The binder covers a surface of a bacterial RidA family protein where a loop, rich in proline, methionine and tryptophan, lies beside a helix and the turn that follows it. The patch offers nonpolar side chains, exposed backbone and several charged groups.

Target sequence: MAKTIEHVHWPDAPDMWMPYAPAIKVKGGTTVYLAGVTAAPVYHHHPHRPEEFDAMPSDMEGQARAALENLKRGLDAVGATFADIVTADRFLTDMEQQDALNRVWGEYFGDAKPTTTTVQVVRLATDPRCLVEINAVAVVD

Starting design, a 72-residue minibinder: SASAEDVSPKFREMMYRHFLKNARKGYSLAELRENLAFSFSAAGYAEEFDAAFEALVERARESGEAEEVLSR

The predicted pose of the binder on its target:
């Protein structure tokens, strides 16, 4: 069953790049709900051992890249790519860092951008040093 | 550091494609500049925009792409 993914754009707007699509229409396919990812190791001990998180980059661009590489692992496991992601939520601990996130975001998504919501939160659950968490939904054949 | 080289190569290439596509739709150079300024800002590259845009225009001039918009 072949899926269709239609990126809806603002009518009468020029063909300009944005980090998100205004809307996406999906028909068919299998819906994949991907777990939220941070820059933290995908598998780690419980209760947490703080030293397991010492290797996380300290800056937003580094953490965004690490988080998106973790997301890519999930996509690979279900036979999907970033182009198959239709929506993503982005949770930041500091909204002043959104531009840094967007620079990395553009490298991974390119023109195949999902719909998004971005909010600032007080803290992310995995480790206090986490700067970003990304939750996504994909559709595959 | 407001240099075109501070913009990722992938984003620069994407913006060049959008520049050419919109030039073919008949937008003026001033309109193209305004639209791409918005995209660069949204991508987190507002400070690099002026240098990056001039580089895109120079690339188009040197390649002969979008001649109808870049005539001077």
């Amino acid at each position: 069953m072949a899926k269709t993914i239609e990126h809806v754009h603002w009518p009468d707007a020029p063909d300009m790049w944005m980090p998100y699509a205004p809307a996406i229409k999906v028909k068919g396919g299998t819906t994949v709900y991907l777990a939220g990812v941070t820059a933290a190791p995908v598998y780690h001990h419980h209760p947490h051992r703080p030293e397991e998180f010492d290797a996380m980059p300290s800056d937003m661009e580094g953490q965004a890249r690490a988080a998106l590489e973790n997301l890519k692992r999930g996509l690979d496991a279900v036979g999907a790519t970033f182009a198959d992601i239709v929506t993503a939520d982005r949770f930041l601990t500091d909204m002043e860092q959104q531009d840094a996130l967007n620079r990395v975001w553009g490298e991974y998504f390119g023109d195949a951008k999902p719909t998004t919501t971005t909010v600032q939160v007080v803290r992310l659950a995995t480790d206090p040093r986490c700067l970003v968490e990304i939750n996504a939904v994909a559709v595959v054949d | 550091s407001a240099s075109a080289e501070d913009v990722s190569p992938k984003f620069r290439e994407m913006m060049y494609r959008h520049f050419l596509k919109n030039a073919r739709k008949g937008y003026s150079l001033a309109e193209l500049r305004e639209n791409l300024a918005f995209s660069f800002s949204a991508a987190g590259y507002a400070e690099e925009f002026d240098a990056a845009f001039e580089a895109l225009v120079e690339r188009a001039r040197e390649s002969g792409e979008a001649e109808e918009v870049l005539s001077r």

The target loop runs from Pro14 to Pro19, and the covered part of the helix and turn from Asp99 to Lys113. At the start, the binder's first and second helices both lie against target Trp17, and the end of the second helix meets target Asn102 and Arg103. All structures and binding outcomes here are computer predictions, not measurements. Each candidate edits the working design, the best binder so far, and is compared with it.

## Candidate 1: Ser39Thr

Ser39Thr is predicted to diminish binding. Ser39, on the binder's second helix, rests against target Trp17 and hydrogen-bonds to its backbone. With threonine there, the binder has no reliable placement on the target. Threonine keeps the hydroxyl but adds a methyl group, which may crowd a close approach to the loop. Serine stays.

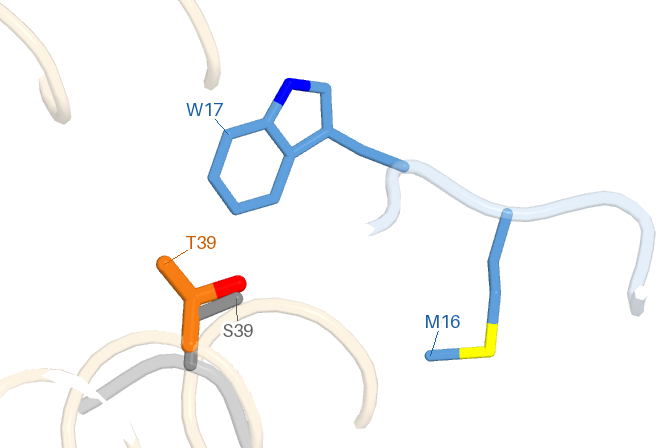
Ser39Thr near target Met16 and Trp17, with the old side chain gray, the new one orange and target residues blue. Throughout, dashed lines are the polar contacts of just the one model drawn; the description keeps to bonds found in a majority of the models.

## Candidate 2: Ser39Asp + Ala43Met

The pair Ser39Asp + Ala43Met is inferior by the score. Binder Ala43, at the end of the second helix, touches target Trp17 and shares a backbone hydrogen bond with target Arg103. The new complex is too uncertain for its contacts to be read. Aspartate lacks serine's donor hydroxyl and methionine needs more room than alanine, so either could be responsible. Neither is kept.

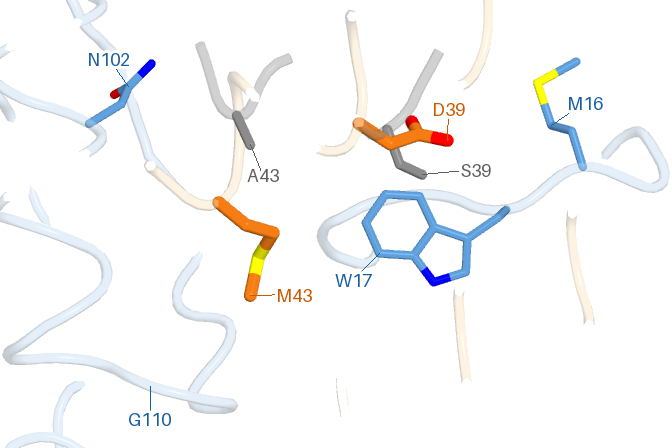
Ser39Asp + Ala43Met with target Met16, Trp17, Asn102 and Gly110.

## Candidate 3: His18Phe

His18Phe leaves predicted binding about unchanged. His18, on the binder's first helix, hydrogen-bonds to the backbone of target Asp15 and leans on target Met16. The phenyl ring cannot make that bond and lies against target Trp17 instead. Elsewhere, binder Lys10 and Ala43 lose their hydrogen bonds to target Glu107 and Arg103, respectively. New aromatic packing may offset these losses. The working design keeps histidine.

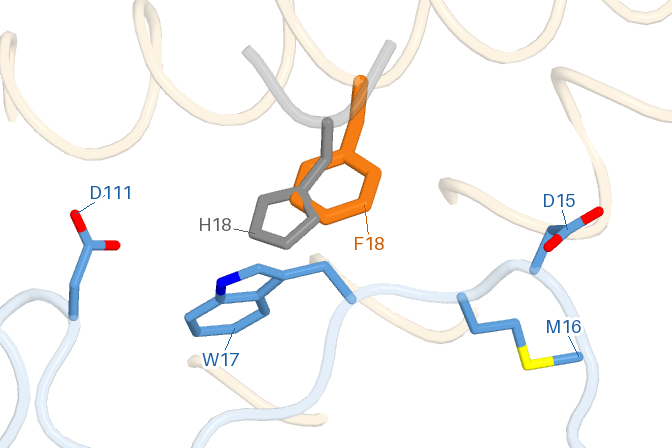
His18Phe among target Asp15, Met16, Trp17 and Asp111.

## Candidate 4: Lys10Tyr + Phe11Tyr + Asn22Gly

Together, Lys10Tyr + Phe11Tyr + Asn22Gly are predicted to diminish binding. All sit on the binder's first helix, where Lys10 bonds to the backbone of target Glu107, Phe11 touches target Trp17, and Asn22 bonds to the backbone of target Asp15. No trustworthy arrangement emerges afterward. A lost positive charge, an added hydroxyl at a nonpolar contact and a helix-loosening glycine are all possible causes. The set is dropped.

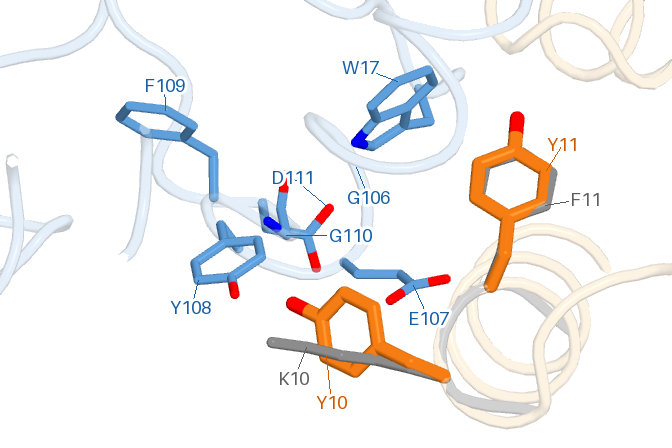
Lys10Tyr and Phe11Tyr, overlaid on the earlier design's pose, with target Trp17 and Gly106 through Asp111.

## Candidate 5: His18Arg + Ala43Gly

His18Arg + Ala43Gly is predicted to boost binding. Where histidine bonded to the backbone of target Asp15, binder Arg18 forms a salt bridge with its side chain and lies along target Met16 and Trp17. Arginine, a long stem with a charged tip, plausibly suits nonpolar surface bordered by acid. Binder Gly43 gives up alanine's contact with target Trp17 but keeps the backbone bond to target Arg103, and binder Asn35 gains a bond to the backbone of target Asp15. The credit cannot be divided, and both edits enter the working design.

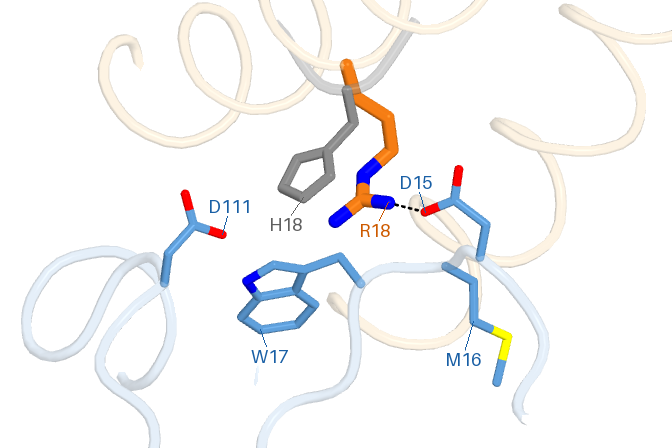
His18Arg with target Asp15, Met16, Trp17 and Asp111.

## Candidate 6: Asn35Phe

By the score, Asn35Phe is superior. This position on the binder's second helix trades its hydrogen bond to the backbone of target Asp15 for packing against target Pro14 and Met16, while binder Asn22 picks up a bond to that backbone. Aromatic rings sit well against proline and methionine, so covering this nonpolar spot likely explains the gain. Phe35 is carried forward.

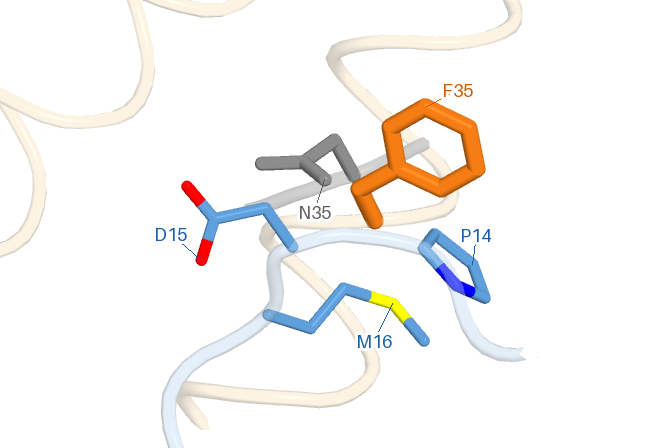
Asn35Phe beside target Pro14, Asp15 and Met16.

## Candidate 7: Phe38Ile + Gly44Arg

Phe38Ile + Gly44Arg is predicted to diminish binding sharply. Binder Phe38, on the second helix, covers target Met16, and binder Gly44, in the following loop, bonds through its backbone to target Arg103. The edited binder cannot be placed with confidence. Branched isoleucine may fit poorly, and the new arginine would bring bulk and positive charge near the target's own arginine. Both edits are discarded.

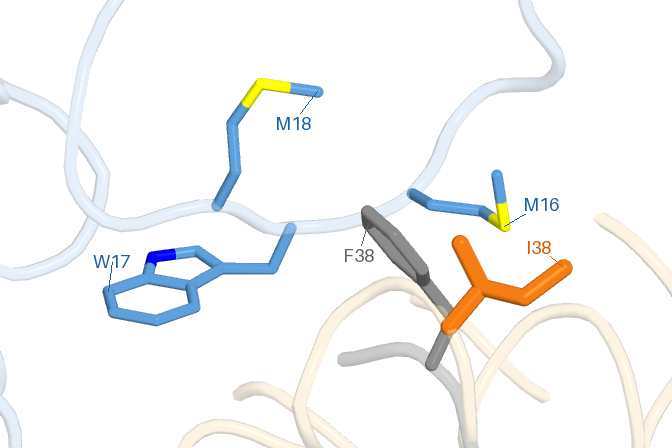
Phe38Ile, superimposed on the earlier design's pose, with target Met16, Trp17 and Met18.

## Candidate 8: Phe38Met

With Phe38Met, the design is roughly level by the score. Binder Met38 touches target Met16 as the phenylalanine does, which suggests that a flexible nonpolar chain can stand in for the ring here. With nothing gained, the working design retains Phe38.

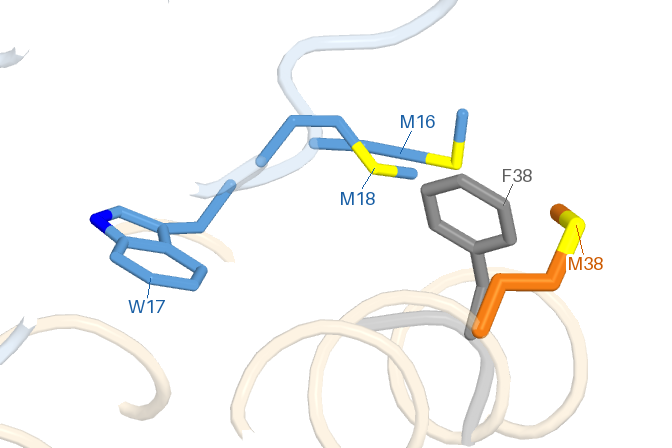
Phe38Met next to target Met16, Trp17 and Met18.

## Candidate 9: Gly44Tyr

Gly44Tyr is far inferior by the score and is set aside. No dependable complex remains in which to look for the backbone bond from binder position 44 to target Arg103. Glycine can adopt backbone angles that strain other residues, so this loop may need its flexibility or its small size. By extension, Gly44Arg could have been enough to cause the drop in candidate 7, though that does not clear the isoleucine.

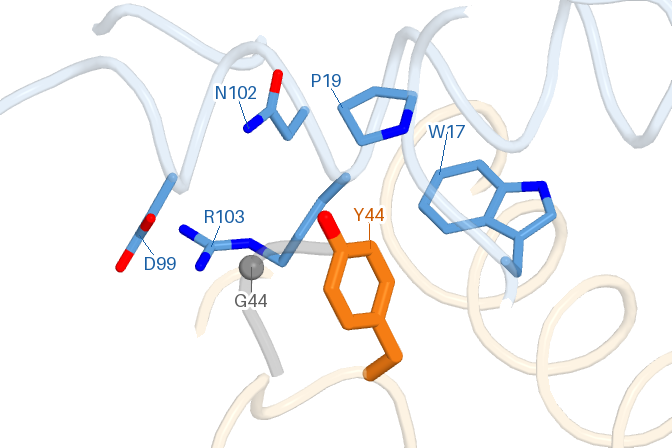
Gly44Tyr, laid over the earlier design's pose, with target Trp17, Pro19, Asp99, Asn102 and Arg103.

## Candidate 10: Phe11Met + Gly43Tyr

Combining Phe11Met + Gly43Tyr is predicted to diminish binding. Binder Tyr43 keeps the backbone bond to target Arg103 and reaches target Met18, Pro19 and Gly106, and binder Ala42 also meets that proline. However, binder Met11 touches target Gly106 instead of Trp17, and binder Met14 and Met15 lose the tryptophan too. Uncovering it seems to outweigh both the new packing and the relief of a like-charge approach between binder Arg18 and target Lys113. The working design stands.

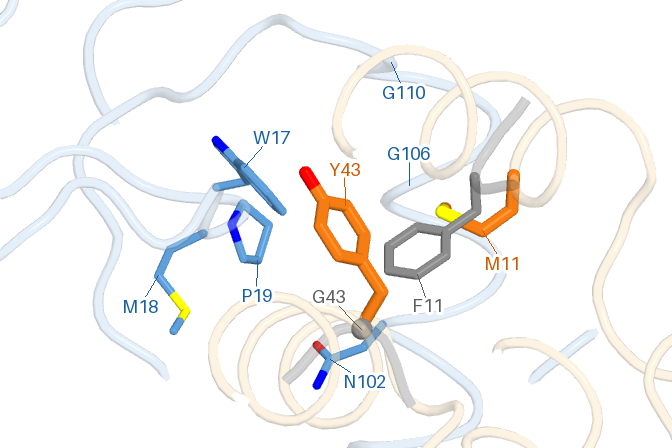
Phe11Met + Gly43Tyr with target Trp17, Met18, Pro19, Asn102, Gly106 and Gly110.

## Candidate 11: Phe35Leu

Phe35Leu is predicted to diminish binding greatly. The binder's ring spans target Pro14 and Met16, whereas the leucine version finds no convincing position on the target. Nonpolar character alone appears insufficient. Losing the ring cannot be the whole explanation, however, because earlier designs dock with asparagine here. Phe35 remains.

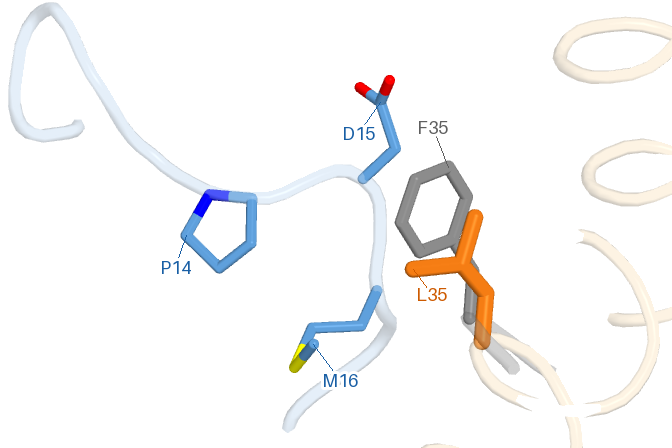
Phe35Leu near target Pro14, Asp15 and Met16.

## Candidate 12: Asn22Phe

Asn22Phe is predicted to boost binding. Binder position 22 gives up its hydrogen bond to the backbone of target Asp15 and instead lays a ring against target Pro14 and Asp15. Binder Arg18 now bonds to that backbone. As in candidate 6, the likely benefit is added packing while another residue takes over the polar role. Phe22 joins the working design.

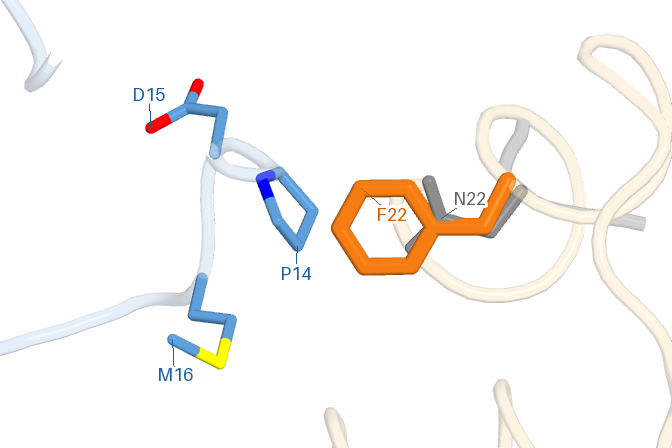
Asn22Phe alongside target Pro14, Asp15 and Met16.

## Candidate 13: Ala30Ser + Glu67Asp

Ala30Ser + Glu67Asp comes out far inferior by the score. Neither Ala30, on the binder's second helix, nor Glu67, on its fourth, has a lasting contact with the target, and the new placement is uncertain, so contacts do not explain the result. Serine and aspartate favor helices less than the residues they replace, but an effect on the fold is only a guess. The pair is rejected.

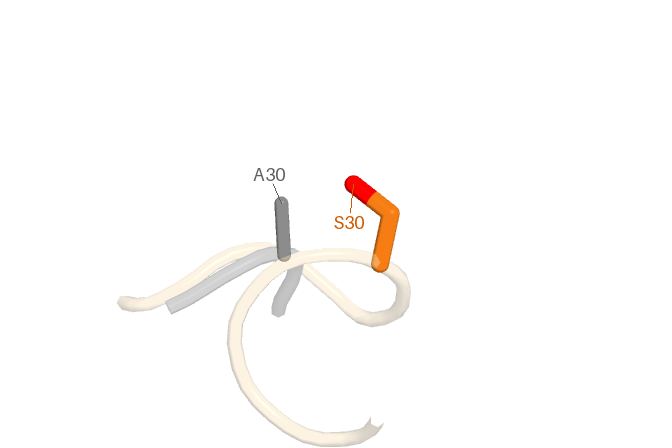
Ala30Ser, with no target residue close enough to draw.

## Candidate 14: Lys10Arg + Met14Arg + Tyr27Leu

The set Lys10Arg + Met14Arg + Tyr27Leu is predicted to diminish binding severely. Binder Lys10 engages target Glu107, binder Met14 nestles among target Trp17, Gly110 and Asp111, and binder Tyr27, in a loop, only grazes target Pro14. The variant yields no credible complex. Putting a charge in methionine's packed position is a plausible cause, although no edit is isolated. None is retained.

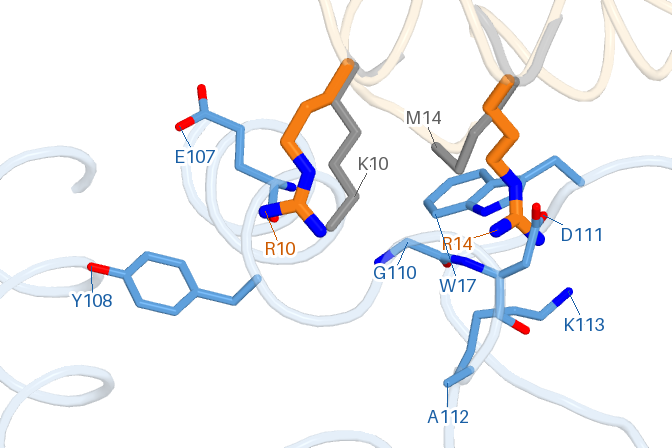
Lys10Arg and Met14Arg, overlaid on the earlier design's pose, with target residues including Trp17, Glu107, Gly110, Asp111 and Lys113.

## Candidate 15: Ala30Ser + Leu32Ile + Asp50Glu

Ala30Ser + Leu32Ile + Asp50Glu is superior by the score. Positions 30 and 32 lie on the binder's second helix and position 50 on its third. None holds a steady contact with the target before or after, so the gain is unexplained and may arise within the binder. Ala30Ser also appears in candidate 13, which cautions against judging an edit by its group. All three are adopted.

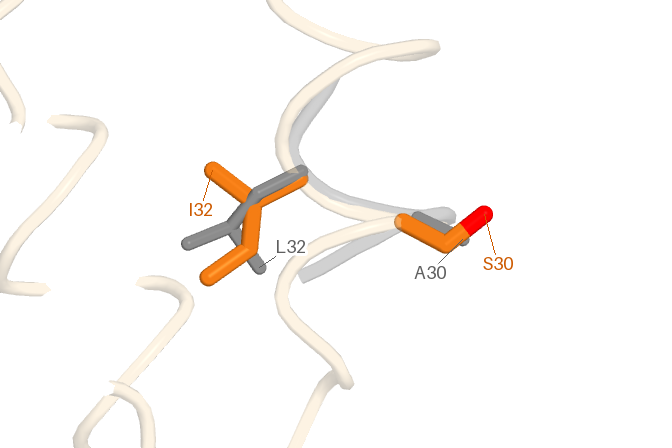
Ala30Ser and Leu32Ile, with no target residue near enough to show.

## Candidate 16: Gly43Asn + Tyr45Trp

By the score, Gly43Asn + Tyr45Trp is greatly inferior. Binder Asn43 bonds to the backbone of target Trp17 and touches that residue and target Pro19, but the backbone bond to target Arg103 disappears. Trp45, on the binder's third helix, rests on that arginine as tyrosine did. Farther off, binder Ser8 leaves target Glu107 and binder Arg18 loses a salt bridge with target Asp111. The larger side chains may shift the whole binder, and neither is kept.

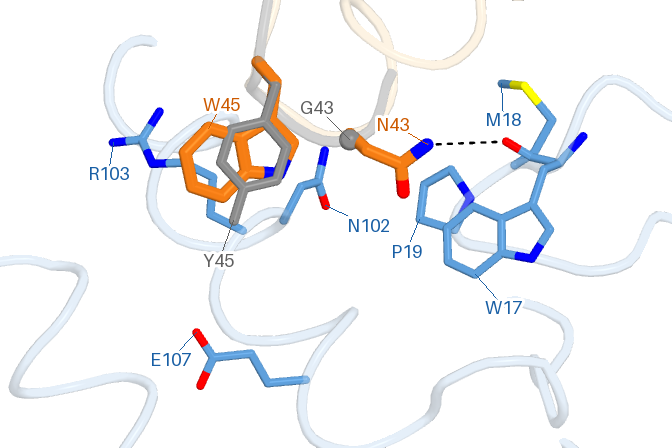
Gly43Asn + Tyr45Trp with target Trp17, Met18, Pro19, Asn102, Arg103 and Glu107.

## What the target wants

The best design overall is candidate 15, which carries His18Arg + Asn22Phe + Ala30Ser + Leu32Ile + Asn35Phe + Ala43Gly + Asp50Glu. It is far superior to the start by the score, and its interface is predicted with confidence.

Final sequence: SASAEDVSPKFREMMYRRFLKFARKGYSLSEIREFLAFSFSAGGYAEEFEAAFEALVERARESGEAEEVLSR

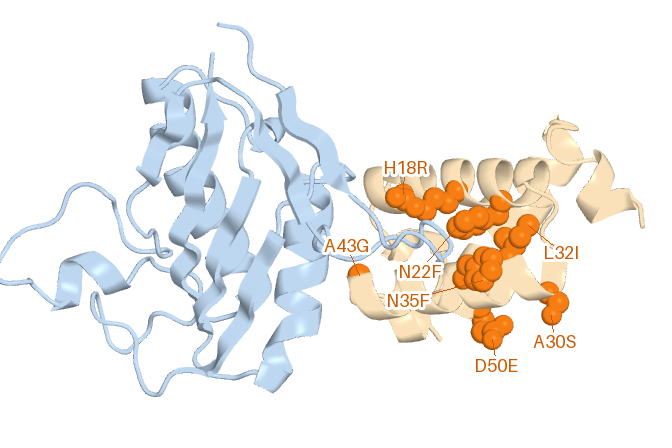
The final complex, with the target pale blue, the binder pale orange and side chains that differ from the start as orange spheres.

The predictions favor a nonpolar cover over the target loop. Binder Phe11, Met14 and Met15 gather around target Trp17, and aromatic rings at binder positions 22 and 35 cover target Pro14. At binder position 38, phenylalanine or methionine serves against target Met16.

Around this cover, they favor positive side chains facing the target's acids. Binder Arg18 pairs with target Asp15 and Asp111, supported by binder Lys21 and Arg17, respectively, while binder Lys10 bonds to the backbone of target Glu107. Where the chains come close, small residues fare best: binder Ser39 reaches the backbone of target Trp17, and the backbone of binder Ala42, Gly43 and Gly44 bonds to target Asn102 and Arg103, with binder Tyr45 against that arginine.

The predictions argue against threonine at binder position 39, leucine at 35 and tyrosine at 44. Less certainly, since those edits come in groups, they disfavor larger side chains at 43 and charges at 14, 39 and 44. They also discourage new contacts that come at the cost of the packing around target Trp17 or the backbone bonds to target Arg103.